# Interface edits in a minibinder against a DUF6984 domain-containing protein

The target was a DUF6984 domain-containing protein.

Target sequence: MEMRQIKASEKAFICCLLEKAGRDISIPDCVISLKDGEMGSLSFDTKGAERRQGKIVSGVFKDKDGVIVDFELTVDVHGRLFELDLFKTNYNPLISLPEPSEITFC

Starting binder sequence: QKEKEEYKKEKYLKFFLFVLPNFLKYIHHYYHHHHDDDDEEEEMFGRRINKAIRVLISLLFSILQ

Co-folded model of the target and the binder:
Amino acid sequence: MEMRQIKASEKAFICCLLEKAGRDISIPDCVISLKDGEMGSLSFDTKGAERRQGKIVSGVFKDKDGVIVDFELTVDVHGRLFELDLFKTNYNPLISLPEPSEITFC
Amino acid sequence: QKEKEEYKKEKYLKFFLFVLPNFLKYIHHYYHHHHDDDDEEEEMFGRRINKAIRVLISLLFSILQ
Repeated sequence: MEMRQIKASEKAFICCLLEKAGRDISIPDCVISLKDGEMGSLSFDTKGAERRQGKIVSGVFKDKDGVIVDFELTVDVHGRLFELDLFKTNYNPLISLPEPSEITFC
Repeated sequence: QKEKEEYKKEKYLKFFLFVLPNFLKYIHHYYHHHHDDDDEEEEMFGRRINKAIRVLISLLFSILQ
């Protein structure tokens, strides 16, 4: 489990999700890449001390290989970002995060 | 309004029928090819099946409403 700086592409995607959710939540600079086989999931709970409250936005997009990716963005009980959960439906690594126009929100 | 809701349920059903066979194939592949002493592989497997189960359950609820 290793903290790293959030990538610009990750921050842009999360910003888009927060705008859709209507939430003004700070995006941390440090994240943990979850060990899901490079599907792109992130934890924002870098100290492991928080409790999940629930999802604030979800949806799907197609990766560059045409494969559907399901996503959920969640917050903790204090309203801070908790986890970005990505699920690529063929279990392969994520190729790229989508442009805003490529997202279908649920 | 009934047509819009039926169309949404049809989309959820199509997605469910896509996700479920891929989930079963992944389980079958892991069962026959995984290495029992690879802790990182087992952690990855657990995360992936938890995600797939959550997606399948969510789709099932959306279809059955």

All structures and outcomes described here were predicted by computation, and none was confirmed by experiment.

## Asn22→Tyr + Phe23→Ile

The binder edits Asn22→Tyr + Phe23→Ile, both in helix 1, were predicted to diminish binding greatly relative to the starting design, which remained the parent sequence. Asn22 had only grazed target Thr89 and Tyr91. Tyr22 packed against Tyr91, whereas Ile23 lost the faint contact that Phe23 had made with that ring. These modest changes did not explain so large a decline.

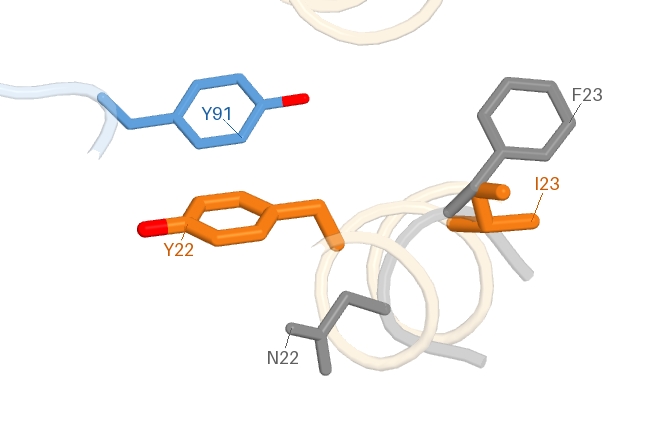
Asn22→Tyr + Phe23→Ile near target Tyr91, with the old binder laid onto the new pose, old side chains in gray, new ones in orange and target residues in blue. In every panel, a dashed line is a polar contact in that particular model; some don't hold up in repeat predictions, and the text doesn't count them.

## Val19→Ile + Arg48→Asn

The variant Val19→Ile + Arg48→Asn was predicted to bind better and became the parent sequence. In helix 1, the larger Ile19 rested against target Thr89, which valine had scarcely reached. In helix 2, Asn48 kept the hydrogen bond to the backbone of target Asp36 and the packing with Asp36 and Tyr91, but gave up arginine's contact with Met39 and its bond to the Tyr91 backbone. Fuller packing at position 19 or a more compact polar residue at 48 may have helped.

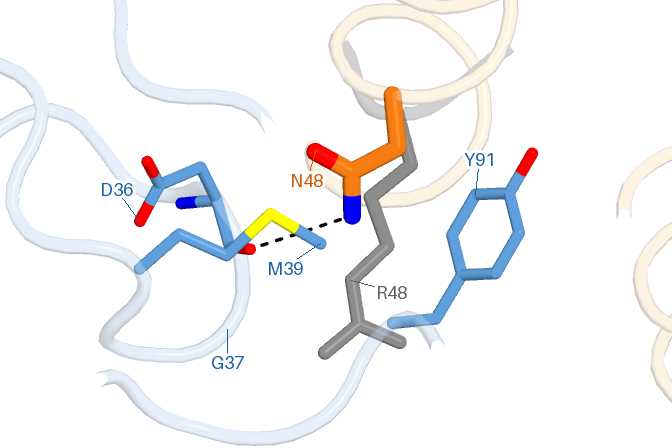
Arg48→Asn beside target Asp36, Gly37, Met39 and Tyr91.

## Phe23→Ser + Ile49→Val

Phe23→Ser + Ile49→Val left predicted binding about the same and was not kept. Ser23 hydrogen-bonded to and packed against target Tyr91, which phenylalanine had only brushed, while position 49 in helix 2 made no lasting target contact with either side chain. The added hydrogen bond brought no net benefit, perhaps because it merely replaced bonds to water.

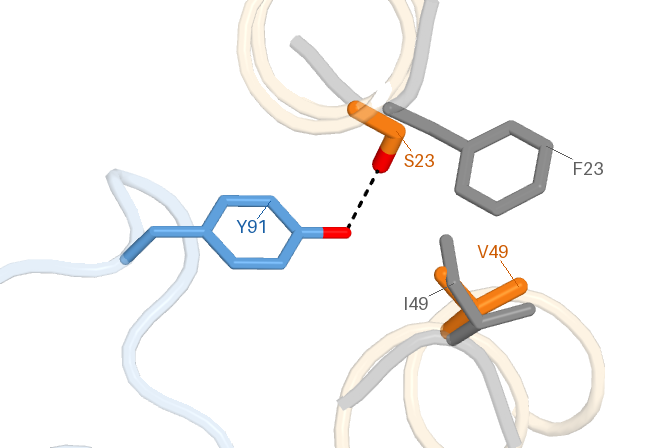
Phe23→Ser + Ile49→Val with target Tyr91.

## Phe18→His + Phe23→Trp

With Phe18→His + Phe23→Trp, predicted binding was essentially unchanged, and the parent sequence was retained. His18 in helix 1 turned a marginal contact with target Thr89 into packing and a hydrogen bond. Trp23, despite its larger ring, still only skimmed target Tyr91.

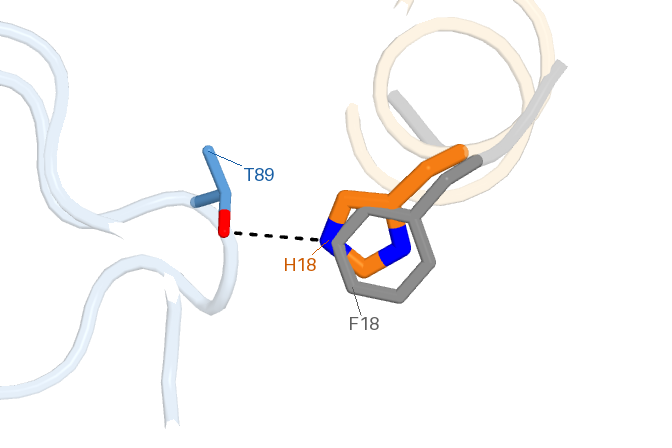
Phe18→His next to target Thr89.

## Ile19→Met + Tyr26→Phe

The helix 1 variant Ile19→Met + Tyr26→Phe was predicted to bind far worse and was discarded. Met19 reached target Phe87 as well as Thr89, and Phe26 still lay against target Tyr91, but binder Asn22 lost its hydrogen bond to the Thr89 backbone. That loss, the flexibility of methionine or the missing tyrosine hydroxyl could have contributed.

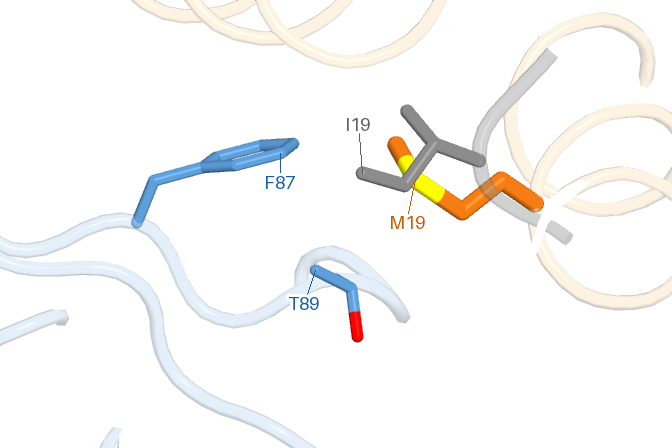
Ile19→Met beside target Phe87 and Thr89.

## Phe15→Leu + Ile19→Gln

Phe15→Leu + Ile19→Gln was predicted to diminish binding sharply and was not carried forward. Phe15 in helix 1 had packed against target Ile68 and Thr89, whereas Leu15 hardly reached Ile68. Gln19 maintained the contact with target Thr89, but put a polar amide where a hydrocarbon had been, possibly at a cost in shedding water.

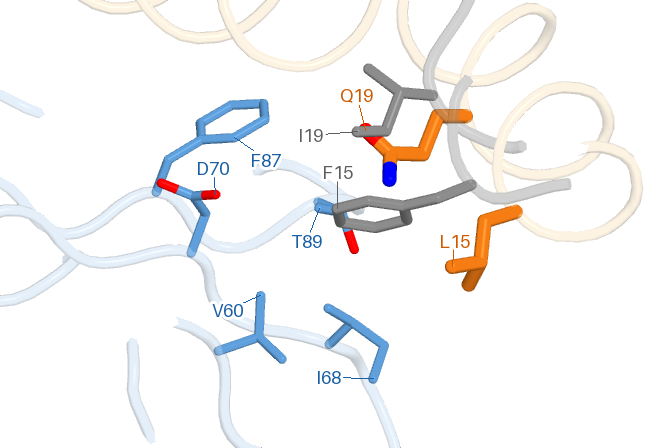
Phe15→Leu + Ile19→Gln with target Val60, Ile68, Asp70, Phe87 and Thr89.

## Met44→Phe + Ala52→Val

Met44→Phe + Ala52→Val, in helix 2, was predicted to bind far worse and was dropped. Met44 had lain along target Lys35, Asp36 and Gly37, and Ala52 against target Phe87. The variant could not be placed reliably on the target, so its contacts were unknown. Both edits added bulk, making crowding a plausible cause.

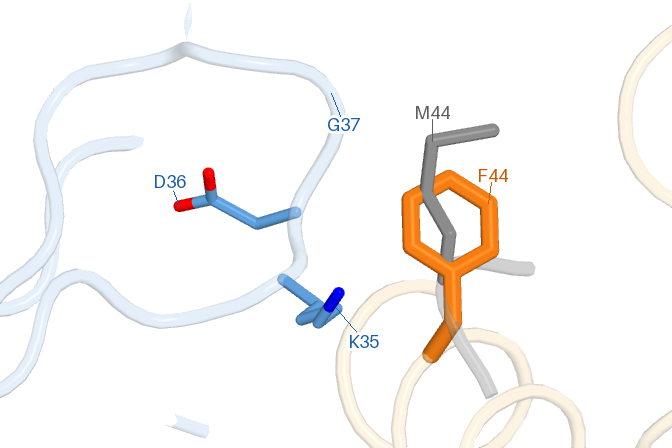
Met44→Phe near target Lys35, Asp36 and Gly37.

## Asn48→Ala + Arg54→Ile

For Asn48→Ala + Arg54→Ile, the prediction was much worse binding, and the parent sequence stood. No dependable bound structure emerged. Alanine lacked the amide suited to the hydrogen bond with the backbone of target Asp36, and isoleucine could not reproduce the salt bridge from Arg54 to target Asp85. Either loss may have loosened helix 2.

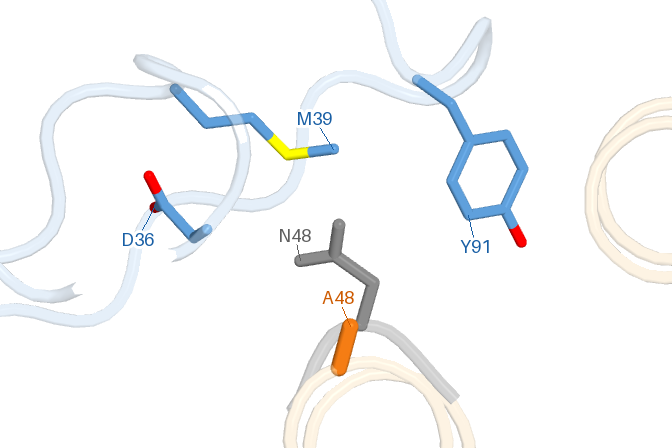
Asn48→Ala near target Asp36, Met39 and Tyr91, with the variant laid onto the earlier design's pose.

## Asn22→His + Tyr26→Leu

Asn22→His + Tyr26→Leu was predicted to diminish binding severely and was set aside. In the parent sequence, Asn22 had hydrogen-bonded to the backbone of target Thr89, and Tyr26 had leaned on target Tyr91. The variant's placement was uncertain, so a poorer fit to this target loop could only be inferred.

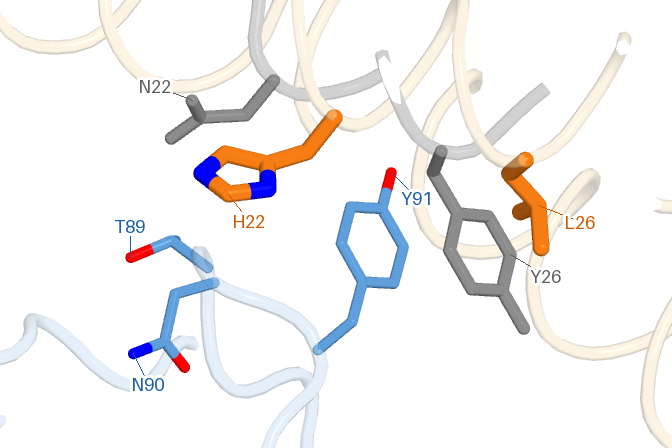
Asn22→His + Tyr26→Leu with target Thr89, Asn90 and Tyr91.

## Phe15→Leu + Ala52→Gly

Phe15→Leu + Ala52→Gly was predicted to boost binding, and both edits entered the parent sequence. Leu15 kept the packing with target Ile68 but not Thr89. Gly52 only brushed target Phe87 and Tyr91, where alanine had packed against Phe87. Meanwhile, binder Ile19 gained contact with target Phe87, and binder Phe18 and Asn22 with target Asn90, suggesting that smaller side chains let helix 1 settle more closely.

Because Leu15 had also appeared in a much poorer variant, that earlier decline probably involved Gln19, unless Leu15 depended on Gly52.

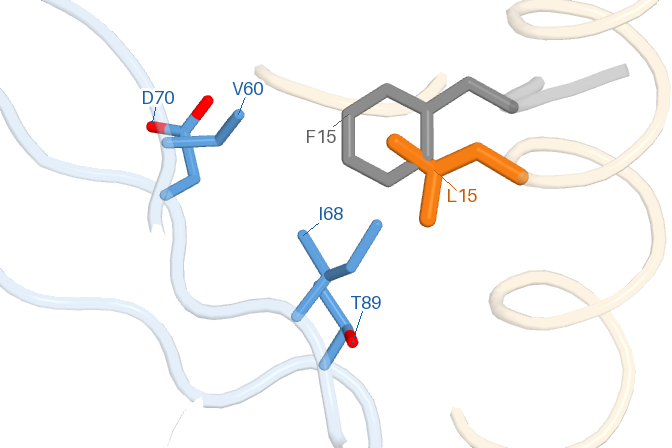
Phe15→Leu among target Val60, Ile68, Asp70 and Thr89.

## Gln1→Asn + Glu40→Asp

Gln1→Asn + Glu40→Asp made no appreciable difference to predicted binding and was not adopted. The binder's first residue had no stable target contact before or after. In helix 2, the shorter Asp40 still touched target Lys35 but lost the salt bridge, implying that this ion pair contributed little.

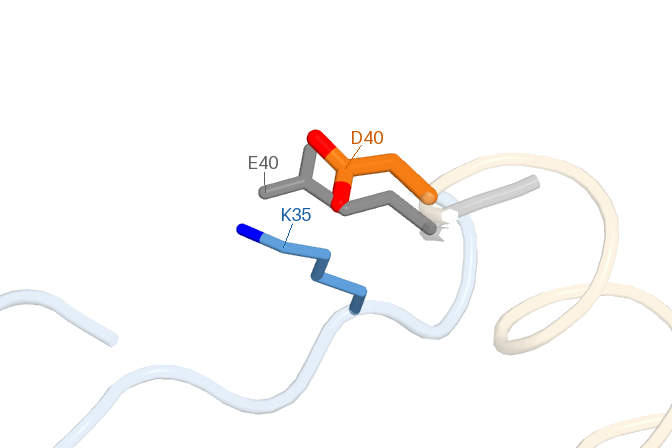
Glu40→Asp beside target Lys35.

## Glu40→Leu + Arg47→His

The variant Glu40→Leu + Arg47→His was predicted to bind worse and was rejected. Leu40 lost both the packing and the salt bridge with target Lys35. Further along helix 2, His47 touched target Asp36, replacing arginine's packing with target Leu34 and salt bridge to Glu83. Binder Lys51 also lost packing with target Asp85 and Leu86. Removing charges complementary to the target was a likely cause, although neither edit was tested alone.

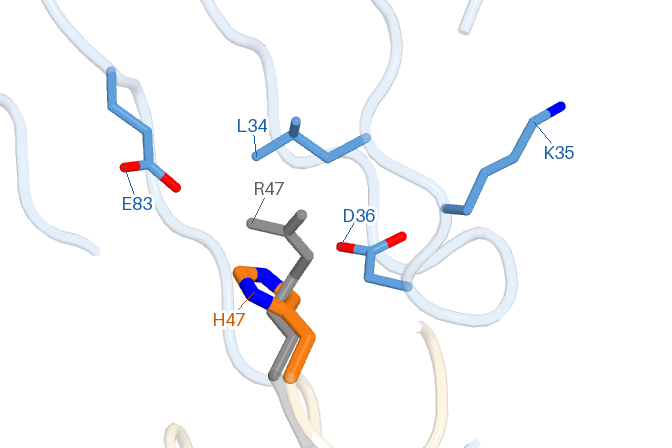
Arg47→His with target Leu34, Lys35, Asp36 and Glu83.

## Tyr12→Asp + Leu24→Ile + Met44→Val + Leu56→Met

Together, Tyr12→Asp + Leu24→Ile + Met44→Val + Leu56→Met were predicted to boost binding, and the variant became the parent sequence. Of these positions, only 44 steadily touched the target, where valine preserved methionine's packing with Lys35 and Asp36. Nearby, binder Arg47 gained a hydrogen bond to the Lys35 backbone and packing with Asp36. Binder Leu15 reached target Thr89, although binder Asn22 lost its bond there.

The shorter Val44 may have given Arg47 room to approach the target loop. Indirect effects from positions 12 and 24 in helix 1, or 56 in helix 2, could not be excluded.

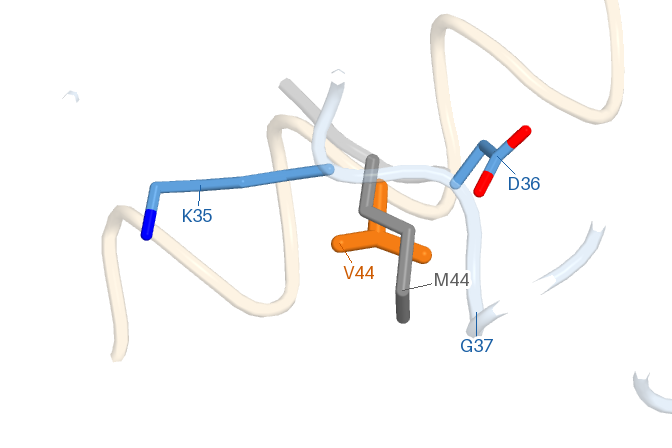
Met44→Val beside target Lys35, Asp36 and Gly37.

## His28→Lys + Glu40→Asp

His28→Lys + Glu40→Asp was predicted to bind about as well as the parent sequence, which was kept. Position 28 in helix 1 formed no steady target contact, and Asp40 this time preserved both the packing and the salt bridge with target Lys35. Binder Arg54 lost a salt bridge to target Asp70 without evident penalty.

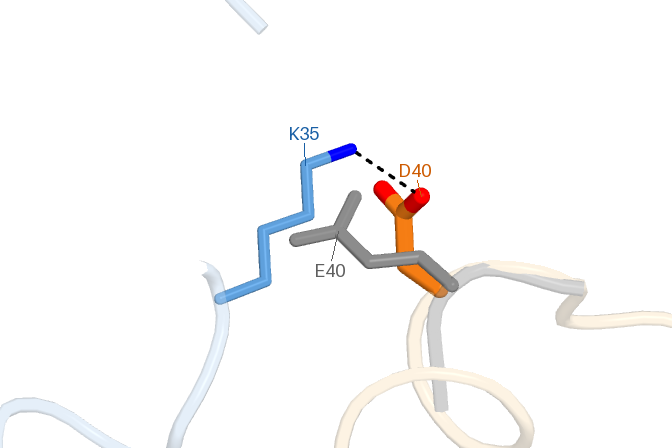
Glu40→Asp next to target Lys35.

## Leu15→Tyr + Glu40→Arg + Arg47→His + Asn48→Leu

Leu15→Tyr + Glu40→Arg + Arg47→His + Asn48→Leu was predicted to bind far worse and was discarded. With no trustworthy model of the complex, explanations rested on the old contacts. Arg40 brought a like charge to the position facing target Lys35, His47 and Leu48 removed the side chains that had engaged the Leu34–Asp36 loop, and Tyr15 added bulk near target Ile68 and Thr89. Any of these could have disrupted the fit.

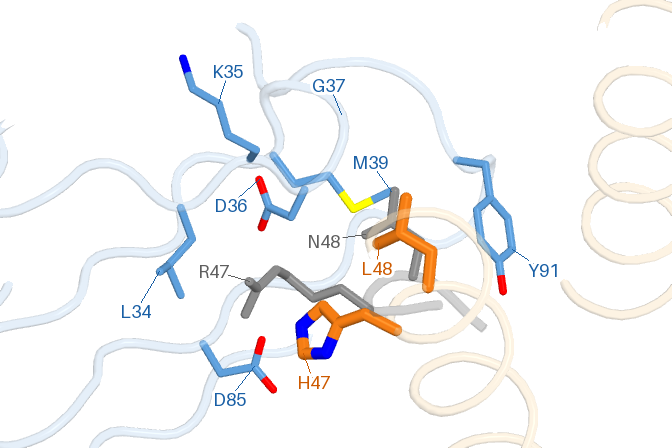
Arg47→His + Asn48→Leu near target Leu34, Lys35, Asp36, Gly37, Met39, Asp85 and Tyr91.

## Tyr26→Asn + Arg54→Tyr

Tyr26→Asn + Arg54→Tyr greatly diminished predicted binding and was not retained. Asn26 still touched target Tyr91, though without an aromatic ring. Arg54 had formed salt bridges with target Asp70, Glu72 and Asp85, whereas Tyr54 only packed against and hydrogen-bonded to Glu72. Binder Arg47 also lost its bond to the target Lys35 backbone. A neutral residue probably suited the acidic patch poorly, but Asn26 may have shared responsibility.

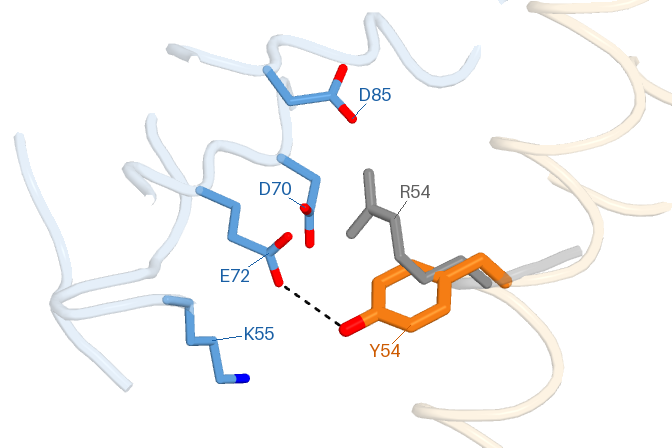
Arg54→Tyr with target Lys55, Asp70, Glu72 and Asp85.

## Lys11→Ala + Ile49→Val

Lys11→Ala + Ile49→Val was neutral for predicted binding, so the parent sequence stayed in place. Position 11 in helix 1 had no persistent target contact, and Val49, like isoleucine, only grazed target Tyr91. The outcome was consistent with peripheral roles for both positions.

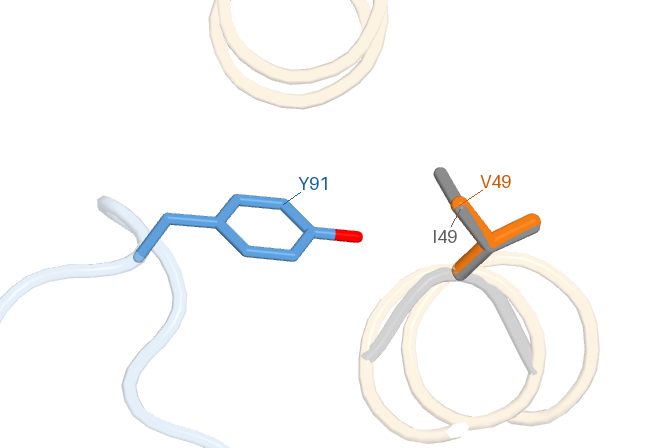
Ile49→Val near target Tyr91.

## Glu5→Arg + Glu40→Asp

After Glu5→Arg + Glu40→Asp, predicted binding remained about level, and neither edit was kept. The charge reversal at position 5 in helix 1 lay outside the interface. Asp40 retained glutamate's packing and salt bridge with target Lys35, again suggesting that either acid served there.

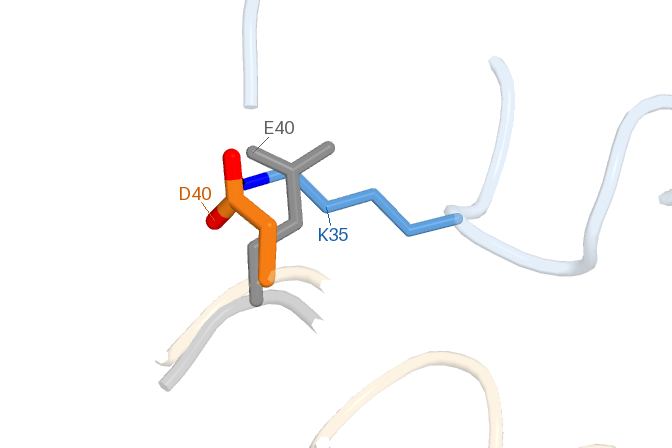
Glu40→Asp with target Lys35.

## Phe23→Lys + Tyr26→Val + Lys51→Leu + Arg54→Lys

The variant Phe23→Lys + Tyr26→Val + Lys51→Leu + Arg54→Lys was predicted to bind much worse and was dropped. Its position on the target could not be established. Lys51 in helix 2 had formed salt bridges with target Asp36 and Asp85 and hydrogen bonds with Ser41 and the Leu86 backbone, none of which a leucine side chain could supply. The other edits removed the rings that had met target Tyr91 and the arginine that had spanned Asp70, Glu72 and Asp85. Losing Lys51 was plausibly costly, but its effect was not isolated.

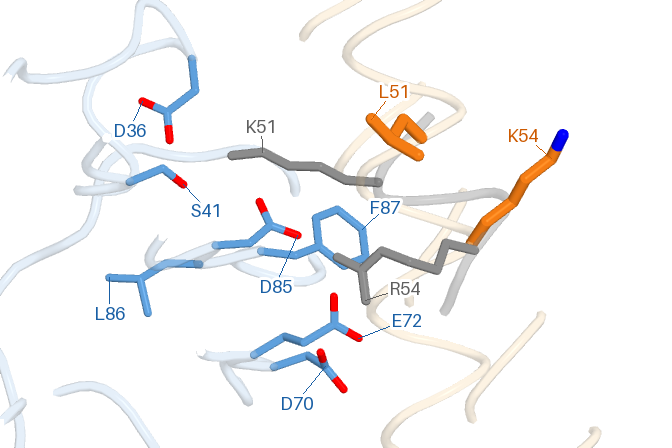
Lys51→Leu + Arg54→Lys near target Asp36, Ser41, Asp70, Glu72, Asp85, Leu86 and Phe87, with the variant laid onto the earlier design's pose.

## Final design and target preferences

The best design carried Tyr12→Asp + Phe15→Leu + Val19→Ile + Leu24→Ile + Met44→Val + Arg48→Asn + Ala52→Gly + Leu56→Met. It was predicted to bind far better than the starting design, and its interface was modelled with confidence.

Final binder sequence: QKEKEEYKKEKDLKLFLFILPNFIKYIHHYYHHHHDDDDEEEEVFGRNINKGIRVMISLLFSILQ

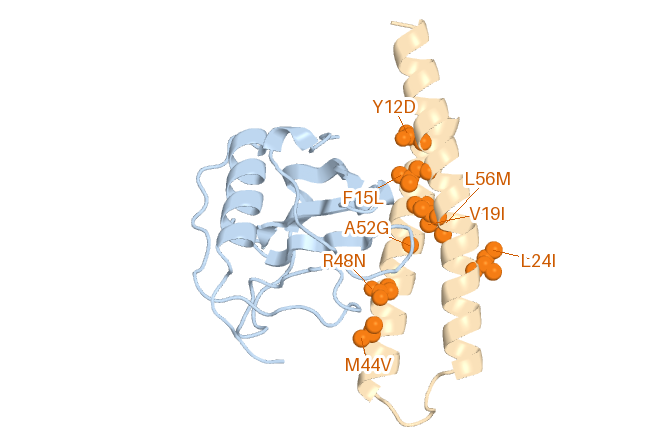
The final complex, with the target in pale blue, the binder in pale orange and side chains that differ from the start as orange spheres.

On binder helix 2, the predictions favored positive charge facing the target's acids: Lys51 between Asp36 and Asp85, and Arg54 across Asp70, Glu72 and Asp85. Along the target's Leu34–Asp36 loop, they favored hydrogen-bond donors at binder positions 47 and 48 (arginine and asparagine), an aliphatic residue such as valine at 44, and either acid at 40. Near target Phe87, the preferred design had a minimal residue at 52 and valine at 55.

On helix 1, the predictions favored aliphatic Leu15 and Ile19 over target Ile68, Phe87 and Thr89, with binder Asn22 beside target Asn90 and binder Tyr26 against target Tyr91. Every variant that replaced Asn22 or Tyr26 fared far worse, whereas positions 18, 23 and 49 tolerated some substitution.

Because edits always came in combination, these preferences remained inferences. Taken together, the predictions argued against removing the positive charges at binder positions 47, 51 and 54, adding bulk at 44 and 52, placing a nonpolar residue at 48, or using a polar or more flexible side chain at 19.